Mutating a minibinder against an anti-sigma B factor antagonist

The target is the anti-sigma B factor antagonist from Sphaerotilaceae.

Target sequence: MTHALHALSGDLDIQQAMAQREALLAIVASHAASTPEADLALDLSAVTTCDSSGVQLLLATRNTLKLGGAQLRIVQASAVVRDVLQTFGLQSLLATPASTPASTPAPSA

Starting binder: SKEKKKKFKKLVDEAFKEIKKILKGVKIDEVIEKVDPENFYIRIKIKFSKGKKEKTVDFVFPLYSKNHIEEFIELLKALLKLLN

The predicted pose of the binder on its target:
Amino acid sequence: MTHALHALSGDLDIQQAMAQREALLAIVASHAASTPEADLALDLSAVTTCDSSGVQLLLATRNTLKLGGAQLRIVQASAVVRDVLQTFGLQSLLATPASTPASTPAPSA
Amino acid sequence: SKEKKKKFKKLVDEAFKEIKKILKGVKIDEVIEKVDPENFYIRIKIKFSKGKKEKTVDFVFPLYSKNHIEEFIELLKALLKLLN
């Protein structure tokens, strides 16, 4: 975690979708310029609203990172983000859930 | 603009064709749709029943390009996988 933590705030929803897409594209470009092979850590705890268009943006970001050989890691999320991800069965986008009893250890080399 | 609205109408037609293909053969109780040509998005509510339970999922997504259709289709497929 060498200053590579990125964050979004406010409305991750249809009303702000274009602005948030631009913000995510800038985050990905900055990541690619500095640490392209590292996972992108994204903090969504300051997101106040979220709908399916917001989830689409997160999937698009993940897909772009995967093309560059990196993974998206949502390291924190507000309740509204967690609720929408659960609705679509996409809780796996969140960093390792603490409630899973048969946890797999972090990949060790 | 008039050109933007014309493009939006074509994208709406394409999106609904893809939605119908994906939902064909899936048991859906109701699909309610709202098209917003002033803000270039659509809203789709899909109502399912599974045994004695009902579930409604609300989709909203922008339609400025074919990329938006592809992103929506990915999300719709993820939902169908969950409901399978």

All structures and effects on binding described here are computed predictions, not measurements.

Step 1 changes the binder's valine 60 to alanine, tyrosine 64 to histidine, and both glutamate 71 and leucine 82 to isoleucine. On the target, Val60 touches Ile14 and Asp51, Tyr64 meets Met18, Glu71 forms a salt bridge with Arg21, and Leu82 rests on Gly89. Once these mutations are in place, the binder is predicted to bind much more loosely, so the start remains the parent sequence, the best design so far. The salt bridge and Asp51 contact vanish, and either loss could contribute.

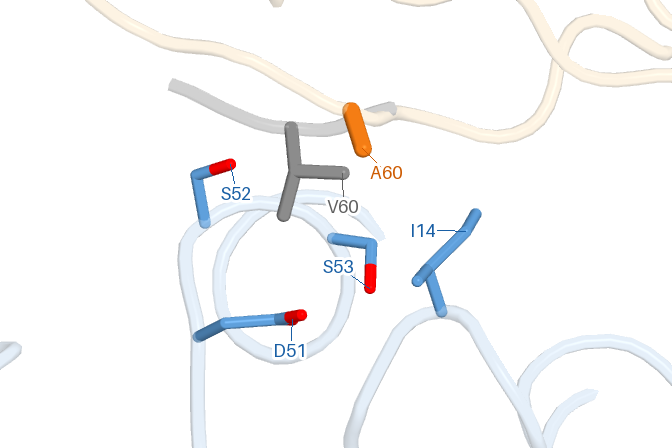
Valine 60 to alanine, with the old side chain gray, the new one orange, and target Ile14, Asp51, Ser52 and Ser53 blue. Only one of the repeated predictions is pictured each time, with dashes for its possible hydrogen bonds; the text goes by what most predictions agree on, which may be fewer bonds.

Step 2 changes glutamate 71 to methionine, phenylalanine 72 to tyrosine, glutamate 74 to aspartate and leucine 75 to tyrosine, all in the binder's second helix. The glutamates pair with target Arg21 and Arg62, while Leu75 nestles among target Ser52, Val55, Gln56, Leu59 and Phe88. The sequence containing these mutations is expected to bind far more weakly. It has no reliable docked position, perhaps because tyrosine overfills the leucine's site.

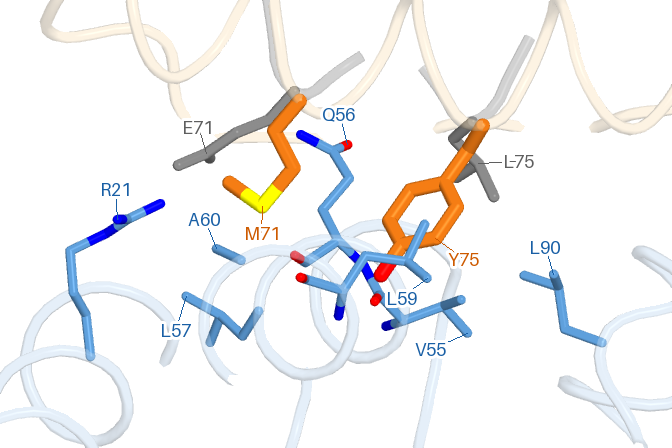
Leucine 75 to tyrosine and glutamate 71 to methionine, overlaid on the parent's pose near target Arg21, Val55 and Leu59.

Step 3 changes lysine 55 to arginine, glutamate 74 to phenylalanine and leucine 75 to methionine. Lys55 grazes target Thr87, and Glu74 bonds with target Arg62 and Asn63. The bottom line is poorer predicted binding. Methionine keeps the leucine's contacts, so the likelier cost is losing both salt bridges to the target's arginines.

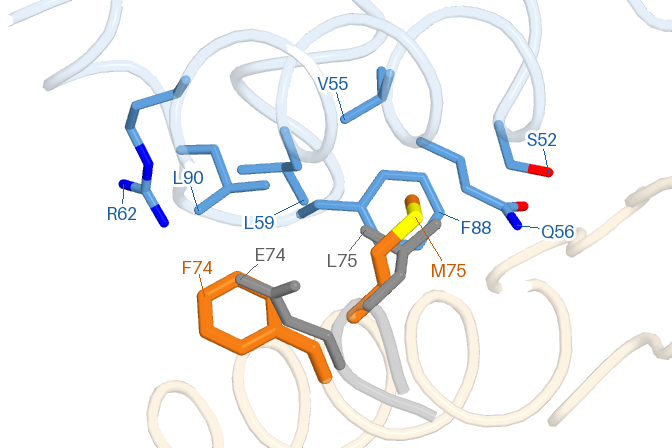
Leucine 75 to methionine and glutamate 74 to phenylalanine, near target Leu59, Arg62 and Phe88.

Step 4 changes isoleucine 46 to methionine, at a second-strand position with no lasting target contact. The variant is predicted to leave the binder better able to bind, and it becomes the parent sequence. Met46 also stays off the interface, so contacts do not explain the gain.

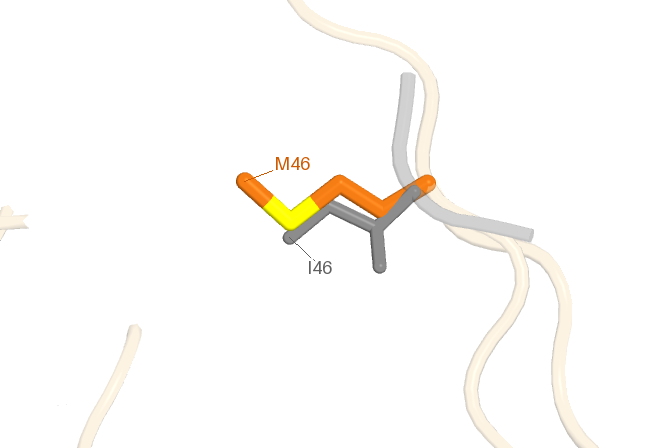
Isoleucine 46 to methionine, with no target residue close enough to draw.

Step 5 changes valine 60 to asparagine. This third-strand valine lies against target Ile14 and Asp51, while its backbone hydrogen bonds to target Ser52 and Ser53. With asparagine in place, modelled binding is much looser. The backbone bonds survive, and a hydrogen bond to Asp51 appears. Since the alanine variant also fared badly, the site may need valine's branched, nonpolar shape, which suits a strand.

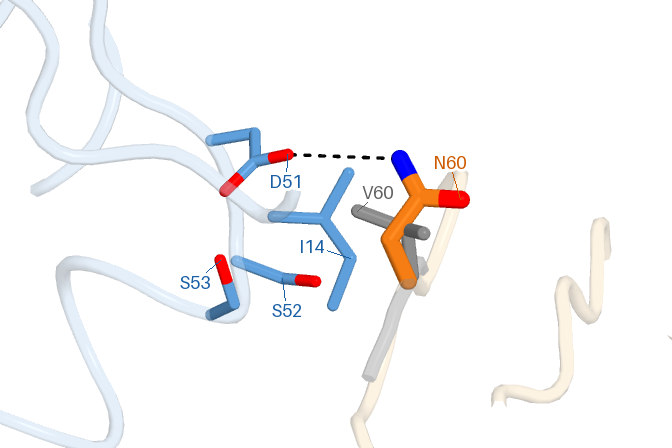
Valine 60 to asparagine, beside target Ile14, Asp51, Ser52 and Ser53.

Step 6 changes glutamate 74 to serine. The glutamate touches target Leu59 as well as bonding with Arg62 and Asn63. The sequence containing serine is predicted to bind far less tightly. Ser74 holds none of these partners, probably because it is too short.

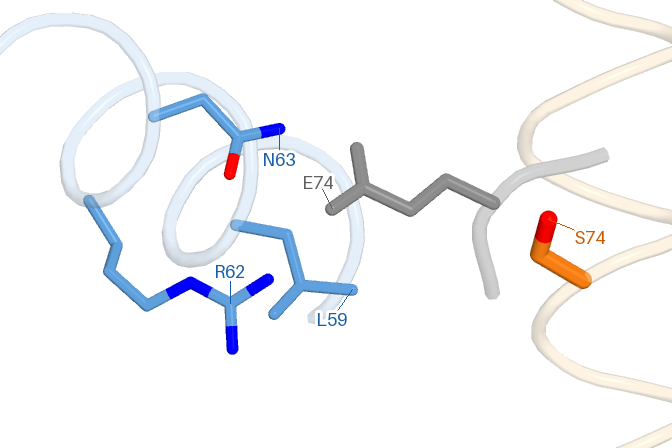
Glutamate 74 to serine, near target Leu59, Arg62 and Asn63.

Step 7 changes glutamate 71 to glutamine. Glu71 pairs with target Arg21 and leans on Gln56 and Ala60. The upshot is much poorer predicted binding. Gln71 only brushes Gln56, and because the two side chains are similar in size, the missing negative charge is the likely cause.

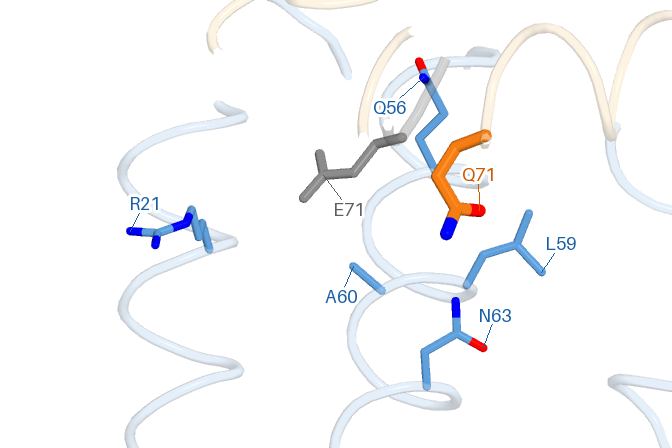
Glutamate 71 to glutamine, near target Arg21, Gln56 and Ala60.

Step 8 changes tyrosine 41 to histidine, glutamate 74 to tryptophan, alanine 78 to arginine and leucine 79 to isoleucine. The originals contact target Ile14, Arg62, Leu90 and Phe88, respectively. The variant is expected to leave the binder less able to bind. Arg78 hydrogen bonds to the target backbone at Phe88 and Gly89, and Trp74 reaches Leu90, but these additions apparently fail to offset losses that include both salt bridges.

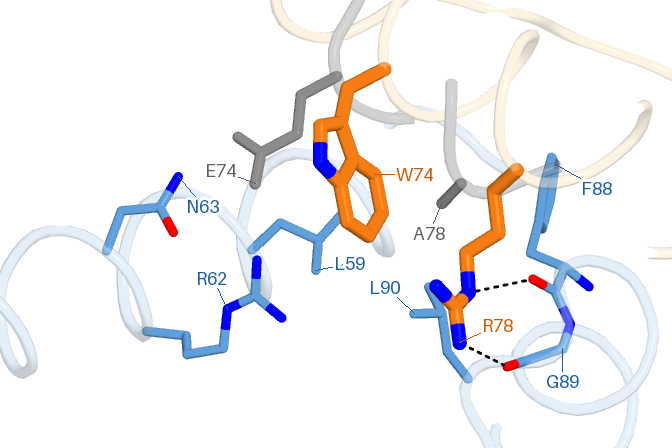
Glutamate 74 to tryptophan and alanine 78 to arginine, near target Arg62, Phe88, Gly89 and Leu90.

Step 9 changes lysine 55 to glutamate, glutamate 74 to methionine and leucine 82 to isoleucine. In this parent, Lys55 hydrogen bonds to the backbone of target Thr87, and Leu82 sits on target Gly89. Once mutated, the binder is predicted to hold on much more loosely. Ile82 meets target Phe88, but the Thr87 bond and both salt bridges disappear, which plausibly explains the drop.

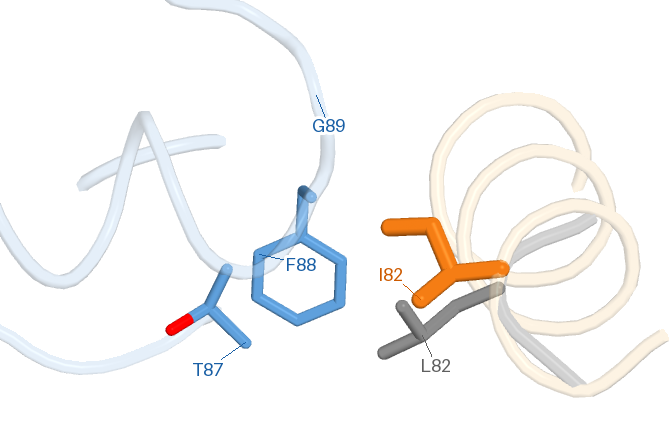
Leucine 82 to isoleucine, with the old binder overlaid on the new pose near target Thr87, Phe88 and Gly89.

Step 10 changes lysine 4 to arginine, alanine 78 to valine and leucine 79 to phenylalanine. Lys4 is off the interface, while Ala78 touches target Leu90 and Leu79 touches target Phe88. The sequence containing all three is predicted to bind more tightly and becomes the parent sequence. Val78 and Phe79 keep the same partners, and Glu71 gains a hydrogen bond to target Gln56. Larger nonpolar side chains may cover this greasy patch more fully, though no single mutation can be credited.

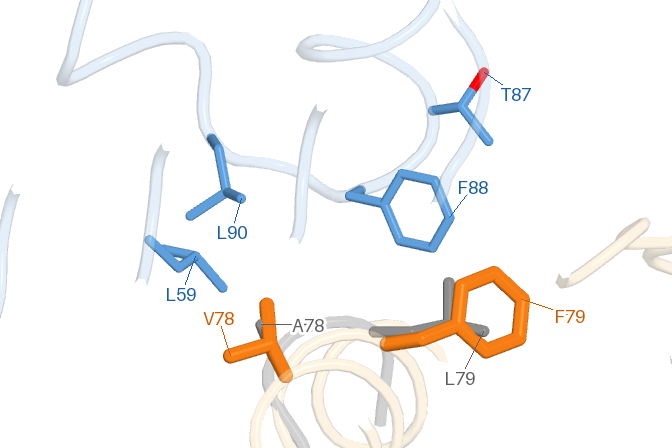
Alanine 78 to valine and leucine 79 to phenylalanine, near target Phe88 and Leu90.

Step 11 changes glutamate 33 to valine, at a first-strand position without a target partner. The net result is essentially unchanged predicted binding, and the parent sequence stays. Val33 finds no partner either, which probably explains the indifference.

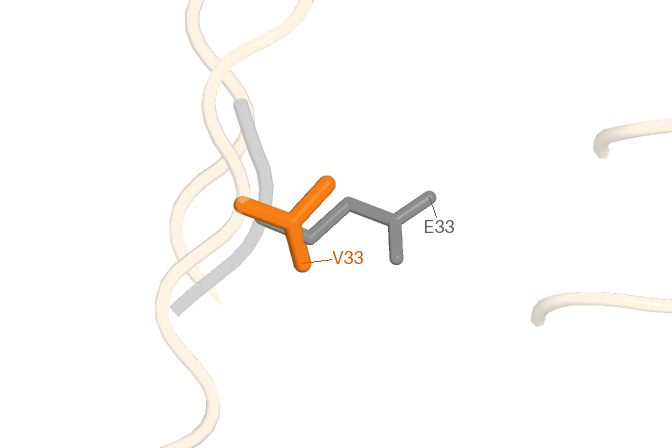
Glutamate 33 to valine, with no target residue near enough to show.

Step 12 changes aspartate 58 to leucine, proline 62 to arginine, phenylalanine 72 to tyrosine and valine 78 to isoleucine. Pro62 rests on target Ile14 and Val78 on target Leu90, while the other two only skim the surface. The variant is predicted to leave the binder far less able to bind. Its placement is too uncertain to read contacts, although a long, charged arginine may sit badly against Ile14.

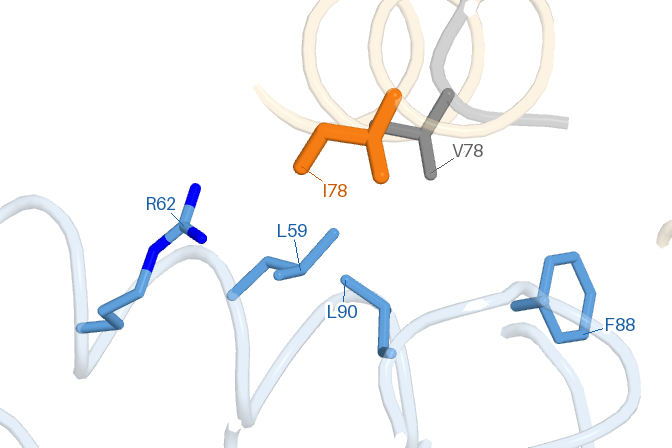
Valine 78 to isoleucine, near target Leu59, Phe88 and Leu90.

Step 13 changes arginine 43 to leucine, phenylalanine 72 to proline and leucine 82 to arginine. The first two graze target Ile14 and Gln56, and Leu82 covers target Phe88 and Gly89. With these mutations made, the binder is expected to bind much more loosely. No dependable arrangement emerges. Proline may disrupt the helix, and arginine would bring charge to a nonpolar contact.

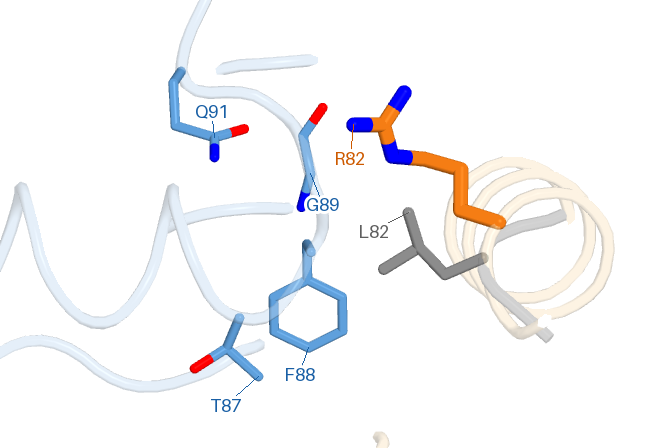
Leucine 82 to arginine, overlaid on the parent's pose near target Phe88, Gly89 and Gln91.

Step 14 changes aspartate 58 to isoleucine, tyrosine 64 to glycine, asparagine 67 to glutamine and leucine 82 to isoleucine. Of these, only Tyr64, on target Met18, and Leu82 make substantial contact. The resulting sequence is predicted to bind about as tightly as the parent and is not kept. Ile82 preserves the leucine's contacts, while Gly64 gives up Met18, suggesting that the loop tyrosine is dispensable.

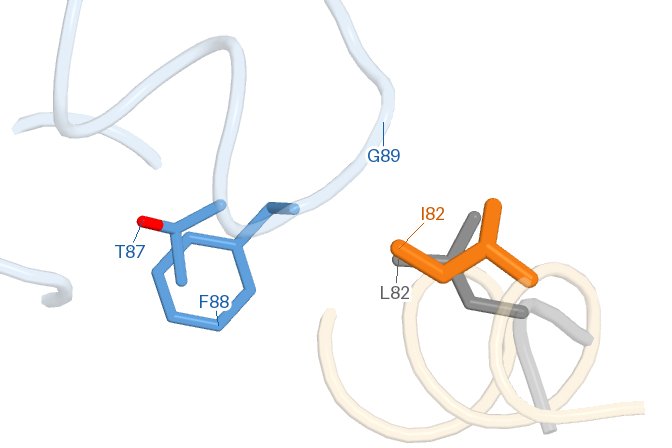
Leucine 82 to isoleucine, beside target Thr87, Phe88 and Gly89.

Step 15 changes tyrosine 41 to methionine, glutamate 71 to aspartate, phenylalanine 72 to histidine and leucine 75 to lysine. On the target, Tyr41 touches Ile14, Glu71 bonds with Arg21 and Gln56, and Leu75 fits against Val55, Leu59 and Phe88. The bottom line is far poorer predicted binding, with no trustworthy model of the complex. Burying lysine is probably costly, and aspartate may fall short of Arg21.

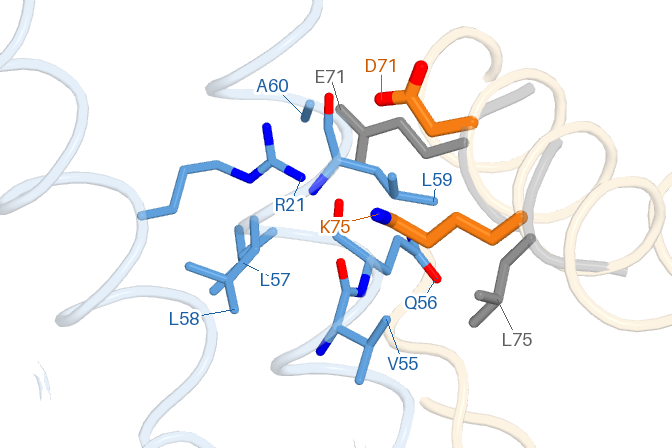
Leucine 75 to lysine and glutamate 71 to aspartate, overlaid on the parent's pose near target Arg21, Val55 and Leu59.

Step 16 changes phenylalanine 48 to leucine, phenylalanine 61 to serine, asparagine 67 to isoleucine and histidine 68 to tryptophan. Phe48 has no target partner, and the others make only glancing contacts around target Arg21 and Gln56. The variant is predicted to leave the binder better able to bind, and it becomes the parent sequence. Trp68 lies against target Ala17, Met18, Arg21 and Leu57, and both its backbone and Ser61 hydrogen bond to Gln56. The broad ring and new bonds may together outweigh Glu74's loss of its links to target Arg62 and Asn63.

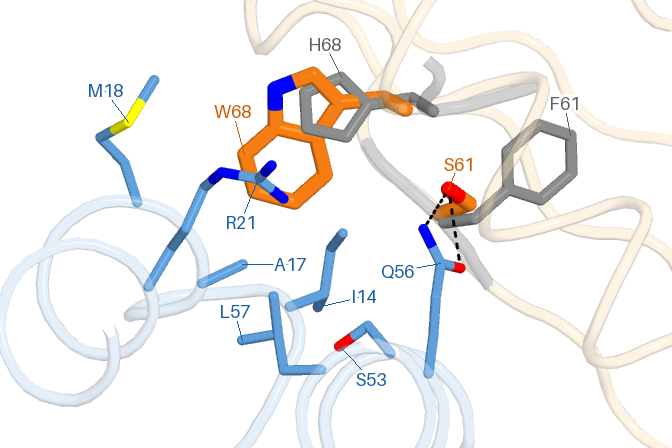
Histidine 68 to tryptophan and phenylalanine 61 to serine, near target Ala17, Met18, Arg21, Gln56 and Leu57.

Step 17 changes phenylalanine 59 to proline, proline 62 to valine, and both glutamate 71 and leucine 82 to isoleucine. On the target, Phe59 and Leu82 touch Phe88, Pro62 meets Ile14 and Ala17, and Glu71 pairs with Arg21. Once these mutations are introduced, predicted binding is much looser. The binder's position is uncertain, but proline may distort the strand, and isoleucine cannot form a salt bridge.

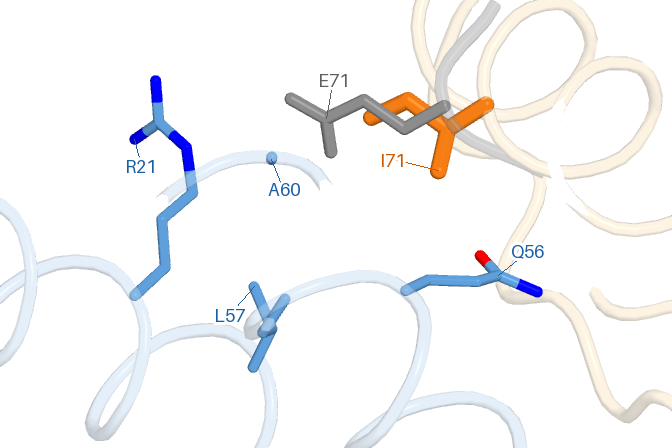
Glutamate 71 to isoleucine, near target Arg21, Gln56 and Ala60.

Step 18 changes serine 61 to valine, tryptophan 68 to glutamine, phenylalanine 72 to threonine and phenylalanine 79 to tyrosine. Ser61 and Trp68 both bond to target Gln56, and Phe79 touches target Phe88. The sequence containing these mutations is expected to bind far more weakly. Thr72 bonds to Gln56 and Glu74 regains its polar partners, but the tryptophan's packing and Val60's backbone bond to target Ser53 are gone. Those losses probably matter more.

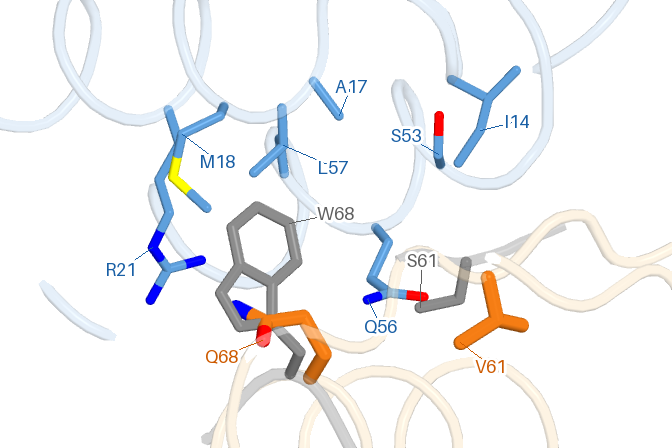
Tryptophan 68 to glutamine and serine 61 to valine, near target Met18, Arg21, Ser53 and Gln56.

The best design comes from step 16 and also carries the mutations of steps 4 and 10. Its predicted binding is far better than the starting binder's.

Final binder: SKERKKKFKKLVDEAFKEIKKILKGVKIDEVIEKVDPENFYIRIKMKLSKGKKEKTVDFVSPLYSKIWIEEFIELLKVFLKLLN

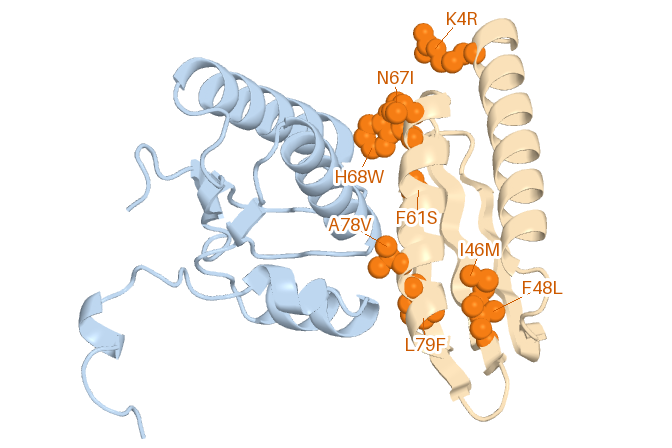
The final complex, with the target pale blue, the binder pale orange and side chains that differ from the start as orange spheres.

Against this target, the predictions favor a strand and a helix working together. The strand needs its backbone bonded to target Ser52 and Ser53, with nonpolar Val60 and Pro62 against target Ile14. The helix needs glutamate at 71 for target Arg21 and leucine at 75 for the hollow around target Val55, Leu59 and Phe88. Nonpolar side chains at binder positions 57, 59, 78, 79 and 82 cover the target's Phe88 to Leu90 stretch. A large aromatic at 68 with a small hydrogen bonder at 61 is also favored, though neither is tested alone, and methionine at 46 helps for reasons that remain unclear.

The predictions argue against neutralizing Glu71, making Val60 polar or trimming Glu74 to serine, even though the best design manages without Glu74's salt bridge. More tentatively, since these mutations come in groups, they discourage positive charges at 62, 75 and 82, tyrosine at 75, and new prolines within the contacting strand or helix.